Biochemist: The target is a type II toxin-antitoxin system RelE/ParE family toxin from Flavobacteriaceae, possibly just one domain of it: MGVYKLSSKASVDIAEIFEYGISKFGLNQARYYLKEMEECFTMLPVRPELRREAFYLYKSLYRYRFKSHVIFYTLDGNEAFIIRVLGQYMDFSKHI

The starting nanobody, numbered sequentially along its chain: QVQLVESGGGSVQAGGSLRLSCAASGNFGILDRIGWFRQAPGKEREGVAALKTDGSSTYYADSVKGRFTVSLDNAKNTVYLQMNSLKPEDTALYYCAANILVNANLLSGPGAANYWGQGTQVTVSA

The predicted pose of the binder on its target:
Amino acid sequence: MGVYKLSSKASVDIAEIFEYGISKFGLNQARYYLKEMEECFTMLPVRPELRREAFYLYKSLYRYRFKSHVIFYTLDGNEAFIIRVLGQYMDFSKHI
Amino acid sequence: QVQLVESGGGSVQAGGSLRLSCAASGNFGILDRIGWFRQAPGKEREGVAALKTDGSSTYYADSVKGRFTVSLDNAKNTVYLQMNSLKPEDTALYYCAANILVNANLLSGPGAANYWGQGTQVTVSA
């Protein structure tokens, strides 16, 4: 598995997703969602075939749909740098 | 939601001691790690010390090992940083920070933290 780092904005995104998940679905379900999301972060650098280019937003930016969210990231070898984690229906151009 | 409030900053001479406190309010139970960052003038924010909220582990930056001790009072949801043998290079704004992801190393950089305090100033004179 690969490694990852979070941007400051991605860290806030993840906290907001978690807190929302707790309020709607309870702590156990929100923890499972976060656990699977974190596993996804470590998978992305070792599975480059899963990436989709997001050049219309920023050069060398990739995206991957994880359930109801889209992970925006860049790659450097075996490391993913997570830029944002946004809801799938958001206007990405206003948040990147 | 979690709010972090630091206190205990101040001025001391080199060789002195200070104890910082970080009072955590809100849902403390969601946090995986809590600890301290610092930012000296003109430098990037760096991790100092952290602990797992379940009491299993403590972590220190190499520059502070043997001099600083991080601890948790579970009854008060308060994290302490005991700073001994202070040096002028320890002068910085000290921040309490916490994360929620199990595999994130809080001290690896500020991007690992999901919650931040406002900071408390520590000044160490020669």
């Amino acid at each position: 598995m690969g490694v990852y780092k979070l941007s400051s904005k991605a860290s806030v995104d993840i906290a907001e997703i978690f807190e929302y998940g707790i309020s709607k679905f309870g702590l156990n379900q929100a923890r499972y969602y976060l656990k699977e999301m974190e596993e996804c972060f470590t998978m992305l650098p070792v599975r480059p075939e899963l990436r989709r280019e997001a050049f219309y937003l920023y050069k060398s930016l990739y995206r991957y749909r994880f359930k109801s969210h889209v992970i925006f990231y860049t790659l450097d070898g075996n490391e993913a740098f997570i830029i944002r984690v946004l809801g799938q229906y958001m206007d990405f151009s206003k948040h990147i | 939601q979690v709010q972090l409030v630091e206190s205990g900053g101040g001025s001391v001479q080199a060789g002195g001691s200070l104890r910082l406190s970080c009072a955590a309010s809100g849902n403390f139970g969601i946090l995986d790690r809590i600890g301290w960052f610092r930012q000296a003038p003109g430098k990037e924010r760096e991790g100092v010390a952290a602990l797992k909220t379940d009491g299993s582990s403590t972590y220190y930056a190499d520059s502070v090992k043997g001099r600083f001790t991080v601890s948790l009072d579970n009854a008060k949801n308060t994290v302490y940083l005991q700073m001994n043998s202070l040096k002028p290079e320890d002068t910085a704004l000290y921040y309490c920070a916490a994360n929620i992801l199990v595999n994130a190393n809080l001290l690896s950089g500020p991007g690992a933290a999901n919650y931040w305090g406002q900071g408390t100033q520590v000044t160490v004179s020669a």

Structural biologist: All the structures and effects here are computed from models of the binding interface, not measured.

Biochemist: The first mutant is Ile100Lys, in the nanobody's CDR3. What does the isoleucine touch, and how does lysine fare?

Structural biologist: Ile100 rests against the target's Ile14, Ala15, Phe18 and Leu34. Lysine is expected to hurt. The mutant has no reliable binding pose, probably because a charged amine is costly to bury in such a hydrophobic patch.

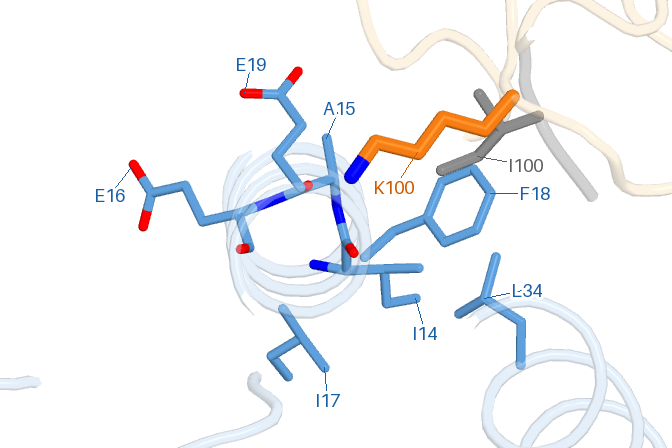
Ile100Lys laid onto the starting pose near target Ile14, Phe18 and Leu34, with the old side chain gray, the new one orange and target residues blue. Dashes in these pictures mark polar contacts in a single prediction; the discussion ignores those that don't recur across predictions.

Biochemist: What about Val102Tyr, Gly111Leu and Ala113Asn, all in CDR3?

Structural biologist: Val102 grazes target Glu38. Gly111 makes a backbone hydrogen bond to target Ser11, which Ala113 only brushes. The combination is expected to hurt, and its position on the target becomes uncertain. Each side chain grows, which might disturb the loop, but none can be singled out.

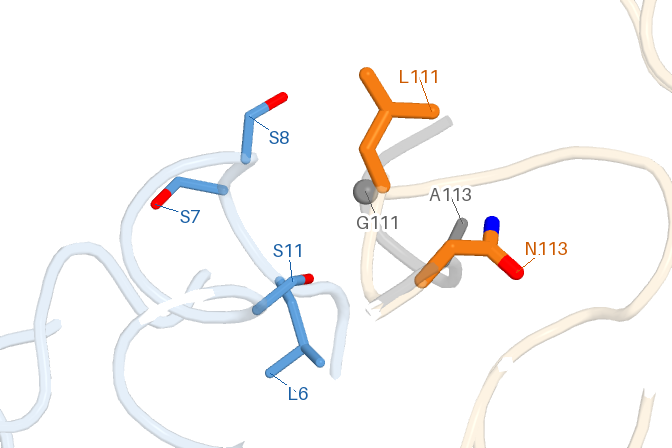
Gly111Leu and Ala113Asn laid onto the starting pose near target Ser8 and Ser11.

Biochemist: And Leu101Ile with Gly111Asn?

Structural biologist: CDR3's Leu101 nestles among target Tyr4, Ile14, Leu34 and Glu38, while Gly111 has its bond to Ser11. This pair is expected to hurt, leaving no dependable pose. Isoleucine branches nearer the backbone and may fit that hollow less well, though Asn111 could equally be responsible.

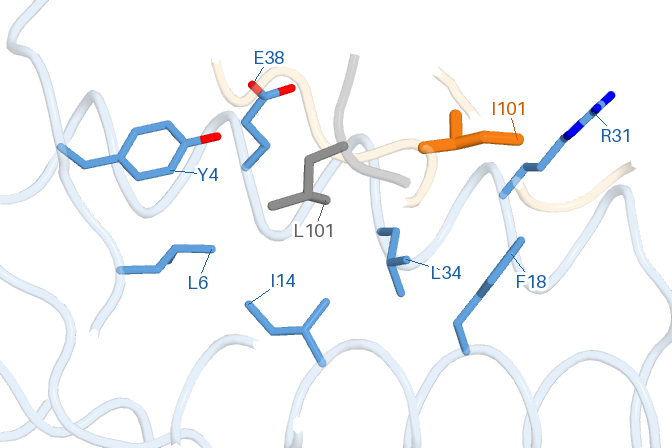
Leu101Ile beside target Tyr4, Ile14, Leu34 and Glu38.

Biochemist: How do Ala104Asn and Ala112Gly do in the same loop?

Structural biologist: Ala104 hydrogen-bonds to target Glu38 through its backbone, and Ala112 hardly reaches target Ser11. The mutations are expected to help, so this mutant becomes the current lead. Asn104 keeps the bond and also leans on target Tyr4, while Gly112 stays marginal. The added packing is a plausible reason, although glycine's flexibility may contribute.

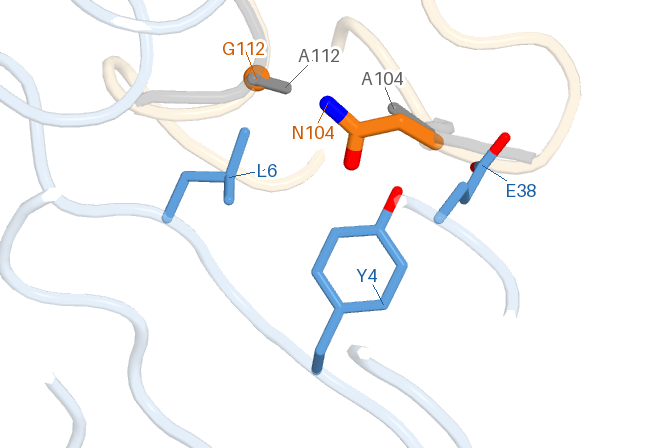
Ala104Asn and Ala112Gly, with target Tyr4, Leu6 and Glu38.

Biochemist: Starting from that lead, what do Gly29Leu and Asn104Phe do?

Structural biologist: Gly29, in CDR1, has a backbone hydrogen bond to target Arg31, and Asn104 contacts Tyr4 and Glu38. Changing both is expected to hurt. Leu29 and Phe104 keep the same partners, so the contacts don't explain the loss.

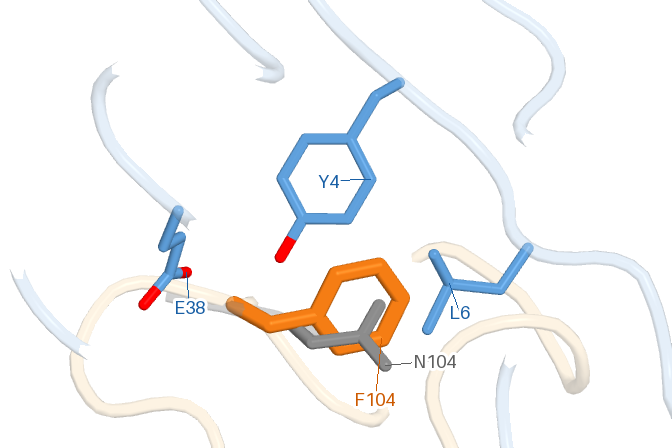
Asn104Phe beside target Tyr4, Leu6 and Glu38.

Biochemist: Take Ile100Asp with Tyr115Phe.

Structural biologist: Ile100 covers the hydrophobic patch around target Phe18. Tyr115, in CDR3, lies against target Ala15 and Glu19 and hydrogen-bonds to the latter. These mutations are expected to hurt badly, and no convincing pose emerges. Aspartate would bring charge into the patch, and phenylalanine lacks the hydroxyl that can bond to Glu19. Either could be costly.

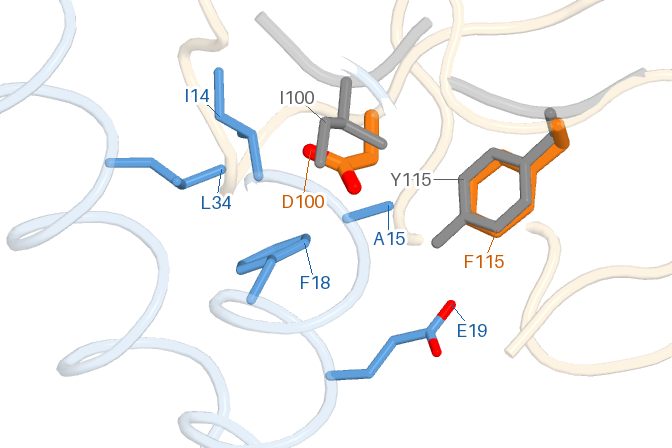
Ile100Asp and Tyr115Phe laid onto the lead's pose near target Phe18, Glu19 and Leu34.

Biochemist: What happens with Val102Arg and Asn104Phe?

Structural biologist: In the current lead, both residues make backbone hydrogen bonds to target Glu38, and Asn104 also touches Tyr4. The mutant is expected to hurt binding. Phe104 preserves its contacts, and the nanobody's Ala113 gains a backbone bond to target Ser11. However, Arg102 loses its bond and presses against target Arg31, so repulsion between positive charges may contribute in this pose.

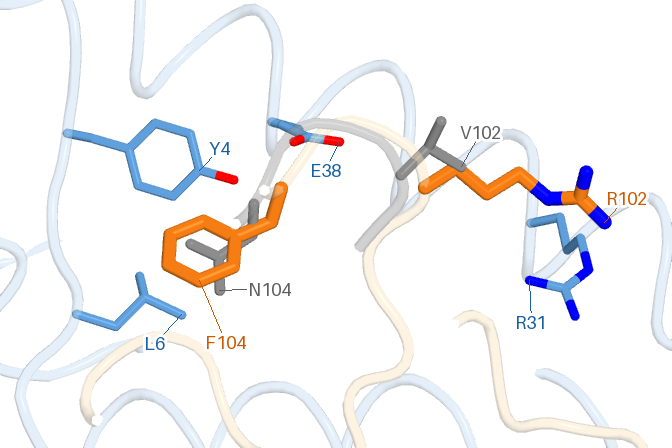
Asn104Phe and Val102Arg near target Tyr4, Arg31 and Glu38.

Biochemist: Consider Gly29Leu, Asn104Phe and Gly111Val together.

Structural biologist: The old residues make backbone bonds to target Arg31, Glu38 and Ser11, respectively, and Asn104 leans on Tyr4. The trio is expected to hurt considerably, with no trustworthy pose. The first two mutations retain a pose as a pair, so adding valine seems to strain this version of CDR3.

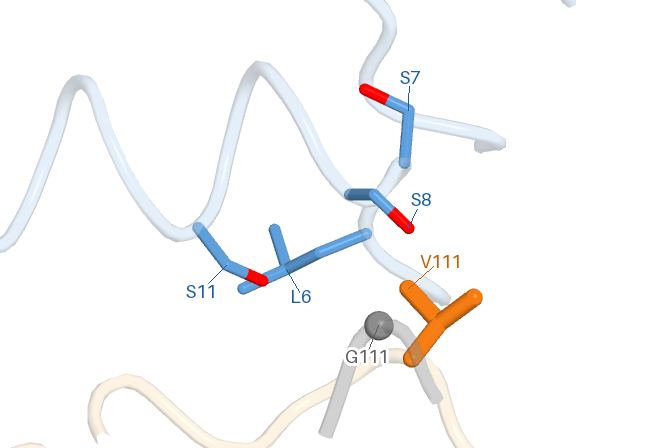
Gly111Val beside target Leu6, Ser7, Ser8 and Ser11.

Biochemist: And Asn103Phe with Gly112Tyr?

Structural biologist: CDR3's Asn103 sits against target Glu38 and bonds to it through the backbone, whereas Gly112 skims Ser11. Here the mutations are expected to hurt severely, and the model cannot place the nanobody with confidence. A phenyl ring is a poor partner for a carboxylate, and tyrosine might crowd the loop, but their effects aren't separated.

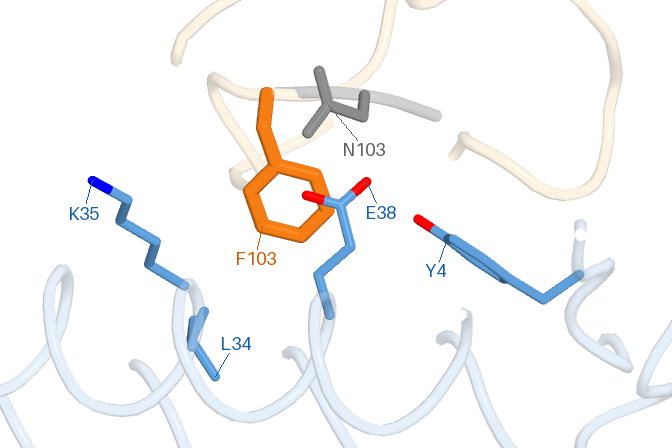
Asn103Phe near target Tyr4, Leu34, Lys35 and Glu38.

Biochemist: What does Val102Arg do by itself?

Structural biologist: It replaces a valine whose backbone bonds to target Glu38. It is expected to make little difference, so the current lead stays. Arg102 only grazes Glu38, with no salt bridge despite the opposite charges. This position appears to tolerate a long, charged side chain.

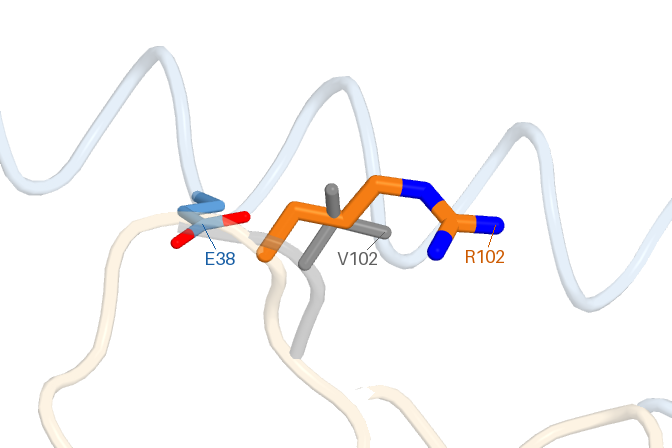
Val102Arg beside target Glu38.

Biochemist: How about Leu101Lys with Gly111Asn?

Structural biologist: Leu101 is tucked against target Ile14, Leu34 and Glu38, and Gly111 bonds to Ser11. This pairing is expected to hurt greatly, and no clear pose remains. Despite the nearby glutamate, lysine probably suits the hydrophobic hollow poorly. Asn111 again complicates the attribution.

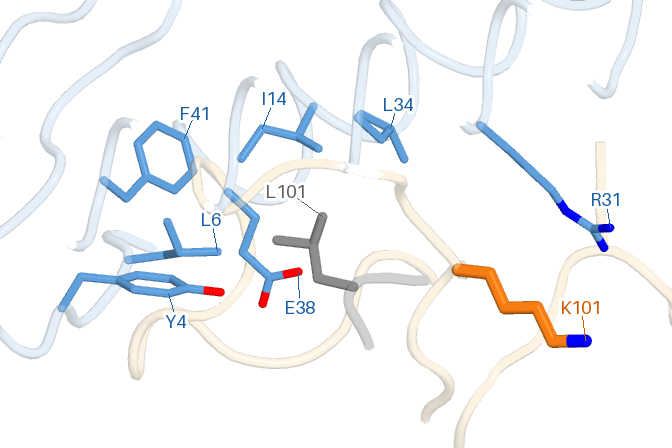
Leu101Lys laid onto the lead's pose near target Ile14, Leu34, Glu38 and Phe41.

Biochemist: Suppose Gly29Leu and Gly111Val go in as a pair.

Structural biologist: Those glycines provide backbone bonds to target Arg31 and Ser11. Replacing them is expected to hurt a great deal, and the pose is again unresolved. Glycine permits backbone angles that valine resists, so the current lead's CDR3 may struggle to accommodate it.

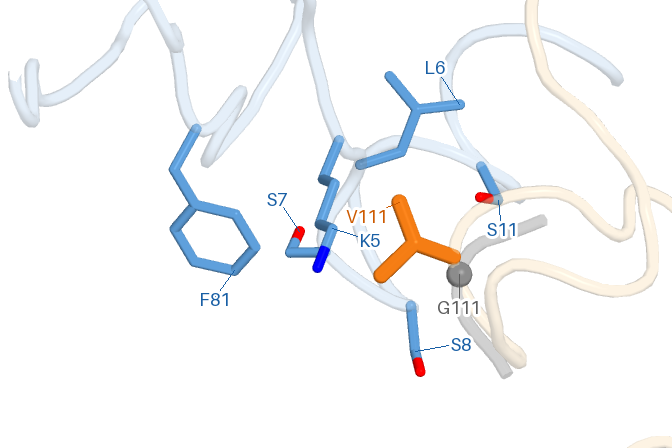
Gly111Val laid onto the lead's pose near target Leu6, Ser8 and Ser11.

Biochemist: What about Arg33Lys with Val102Arg?

Structural biologist: The nanobody's Arg33, in CDR1, has no lasting contact with the target, and Val102 has its backbone bond to Glu38. Together the mutations are expected to help, and both carry into the current lead. Lys33 stays off the target, and Arg102 just brushes Glu38. Since Val102Arg alone is about neutral, Lys33 seems to matter, alone or in combination, though the contacts don't show how.

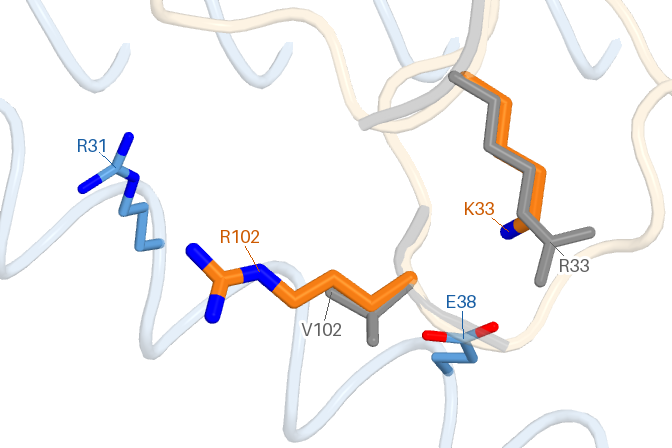
Val102Arg and Arg33Lys, with target Arg31 and Glu38.

Biochemist: Now take Arg102His, Gly111Tyr and Ala113Gln.

Structural biologist: Arg102 and Ala113 lightly touch target Glu38 and Ser11, respectively, while Gly111 bonds to Ser11. The set is expected to hurt. His102 recovers a backbone bond to Glu38, and Gln113 remains peripheral. Tyr111 gives up the Ser11 bond for a glancing contact with target Leu6, perhaps a poor trade when nothing else packs better.

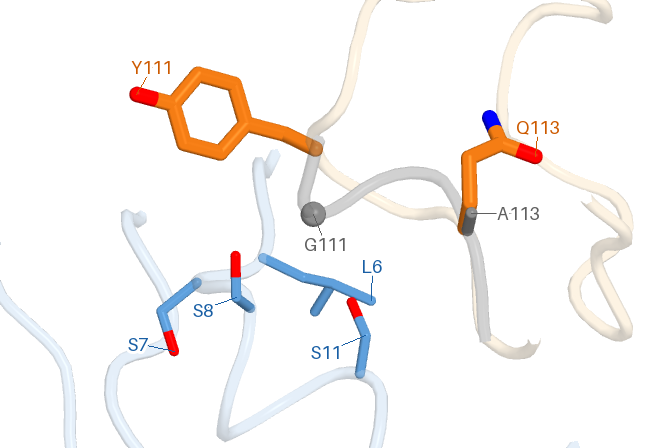
Gly111Tyr and Ala113Gln near target Leu6, Ser8 and Ser11.

Biochemist: And Ser108Gly alone?

Structural biologist: Ser108 lies in CDR3, without a steady contact to the target. Glycine there is expected to help, and it joins the current lead. It makes no steady contact either, so the benefit is presumably indirect, perhaps from letting the loop bend more comfortably.

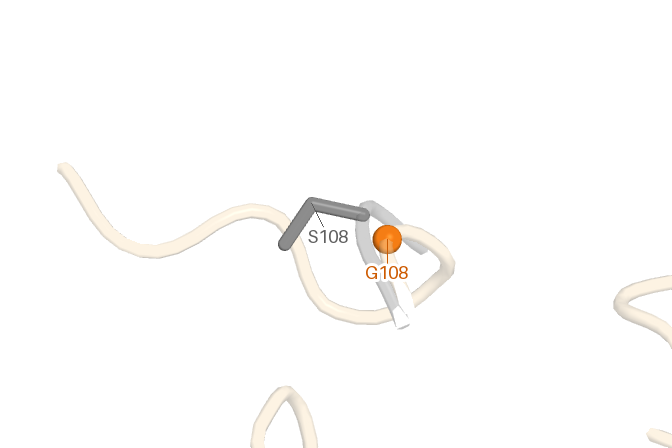
Ser108Gly, with no target residue close enough to be drawn.

Biochemist: How does Ile100Ser fare with Tyr115Ile?

Structural biologist: Ile100 now rests on target Phe18 and Leu34, and Tyr115 lies against Ala15 and Glu19, bonding to the glutamate. The double mutation is expected to hurt heavily, leaving no credible pose. Serine is probably too small and polar to cover the patch, and isoleucine has no side-chain donor for Glu19.

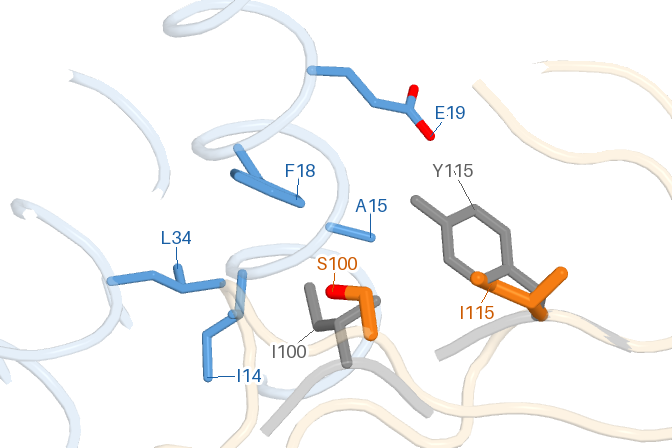
Ile100Ser and Tyr115Ile laid onto the lead's pose near target Ala15, Phe18, Glu19 and Leu34.

Biochemist: What of Asn104His with Asn114Phe?

Structural biologist: Asn104 leans on target Tyr4, and CDR3's Asn114 hydrogen-bonds to the backbone of target Ser11. These changes are expected to hurt. His104 touches Tyr4 and Leu6 and makes a backbone bond to Glu38, while Phe114 spreads over target Leu6, Ser11, Ile14 and Ala15. But position 114 loses its hydrogen bond, and the nanobody's Tyr115 loses contact with Ala15. The extra packing may not repay those losses.

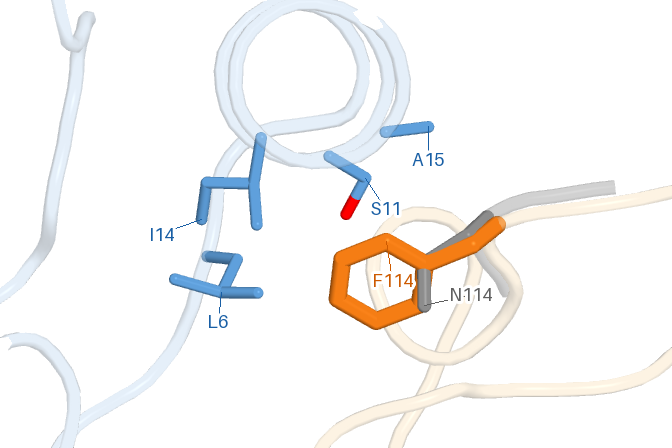
Asn114Phe beside target Leu6, Ser11, Ile14 and Ala15.

Biochemist: What do Gly29Leu, Asn104Phe and Gly111Val do in the current lead?

Structural biologist: The glycines still bond to target Arg31 and Ser11, and Asn104 rests on Tyr4. The trio is expected to help, and this mutant becomes the current lead. Leu29 keeps the Arg31 bond, and Phe104 covers target Tyr4 and Leu6 while its backbone bonds to Glu38. Val111 only skims target Leu6 and Ser8, but Ala113 takes over the backbone bond to Ser11. Ile100 regains target Ile14, and Leu101 reaches target Phe41, suggesting a snugger fit overall.

The same trio is expected to hurt considerably without Lys33, Arg102 and Gly108, so its effect depends on that background. Gly108 might supply flexibility that Val111 removes, but no mutant isolates this.

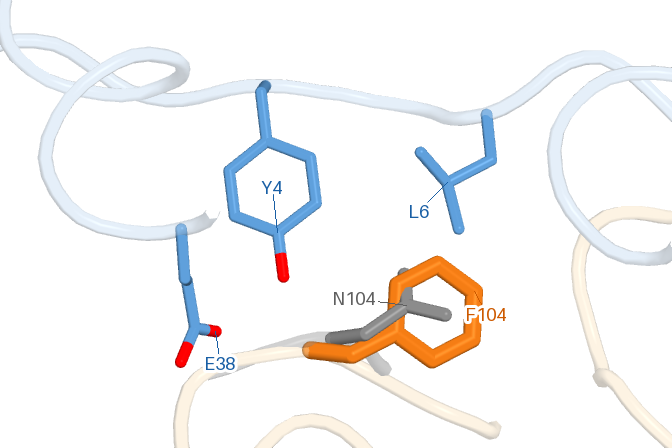
Asn104Phe against target Tyr4, Leu6 and Glu38.

Biochemist: And Leu101Gln with Asn103His?

Structural biologist: Leu101 is surrounded by target Tyr4, Ile14, Leu34, Glu38 and Phe41, while Asn103 sits against Glu38 and bonds to it through the backbone. Swapping them is expected to hurt sharply, with no settled pose. Glutamine would put a polar amide in a largely hydrophobic hollow, and histidine may fit less well beside Glu38.

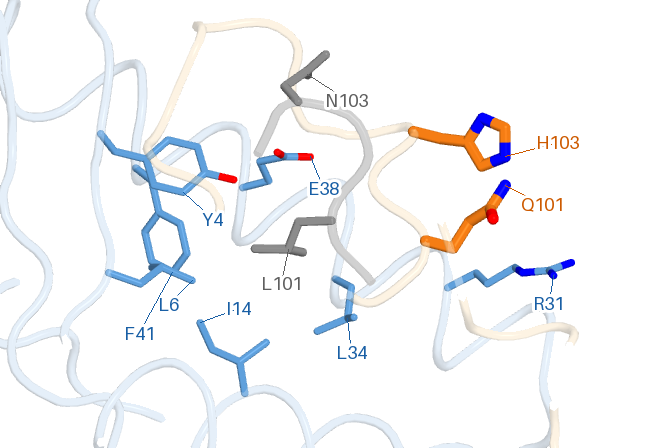
Leu101Gln and Asn103His laid onto the lead's pose near target Tyr4, Leu34, Glu38 and Phe41.

Biochemist: Which design comes out best overall?

Structural biologist: The current lead, which is expected to bind far better than the starting nanobody and has a confidently predicted interface. It carries Gly29Leu, Arg33Lys, Val102Arg, Ala104Phe, Ser108Gly, Gly111Val and Ala112Gly.

Its sequence is: QVQLVESGGGSVQAGGSLRLSCAASGNFLILDKIGWFRQAPGKEREGVAALKTDGSSTYYADSVKGRFTVSLDNAKNTVYLQMNSLKPEDTALYYCAANILRNFNLLGGPVGANYWGQGTQVTVSA

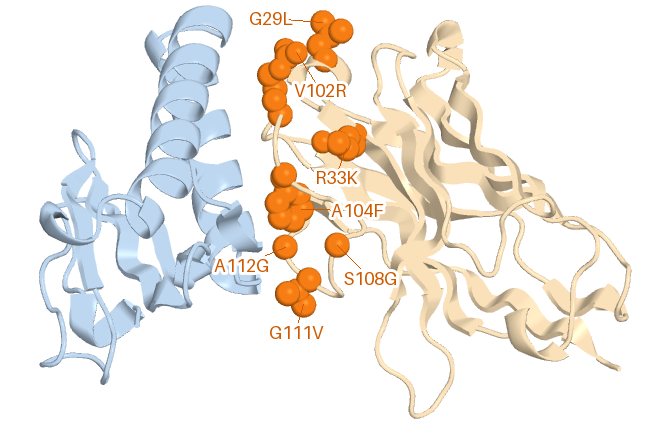
The whole final complex, with the target pale blue, the nanobody pale orange and side chains that differ from the start as orange spheres.

Biochemist: So what does this target want from a binder?

Structural biologist: The predictions favor a hydrophobic core supplied by CDR3. Ile100 covers target Ile14, Phe18 and Leu34, and Leu101 fills the neighboring hollow reaching Tyr4 and Phe41. CDR1's Ile30 adds packing on Phe18. In the final background, an aromatic ring at binder position 104 suits target Tyr4 and Leu6.

Around that core, they favor hydrogen bonds. The binder's backbone at 102 to 104 holds target Glu38, at 29 holds Arg31, and at 113 holds Ser11. Asn114 suits Ser11's backbone, and Tyr115 offers a hydroxyl for target Glu19.

They disfavor charged or polar side chains at binder positions 100 and 101, and replacing Asn103, Asn114 or Tyr115, although only Ile100Lys among these is tested alone. Bulk at 111 is best avoided outside the combination that accommodates valine. Finally, they favor keeping Lys33 and Gly108, which make no steady contact with the target yet may determine which interface mutations help.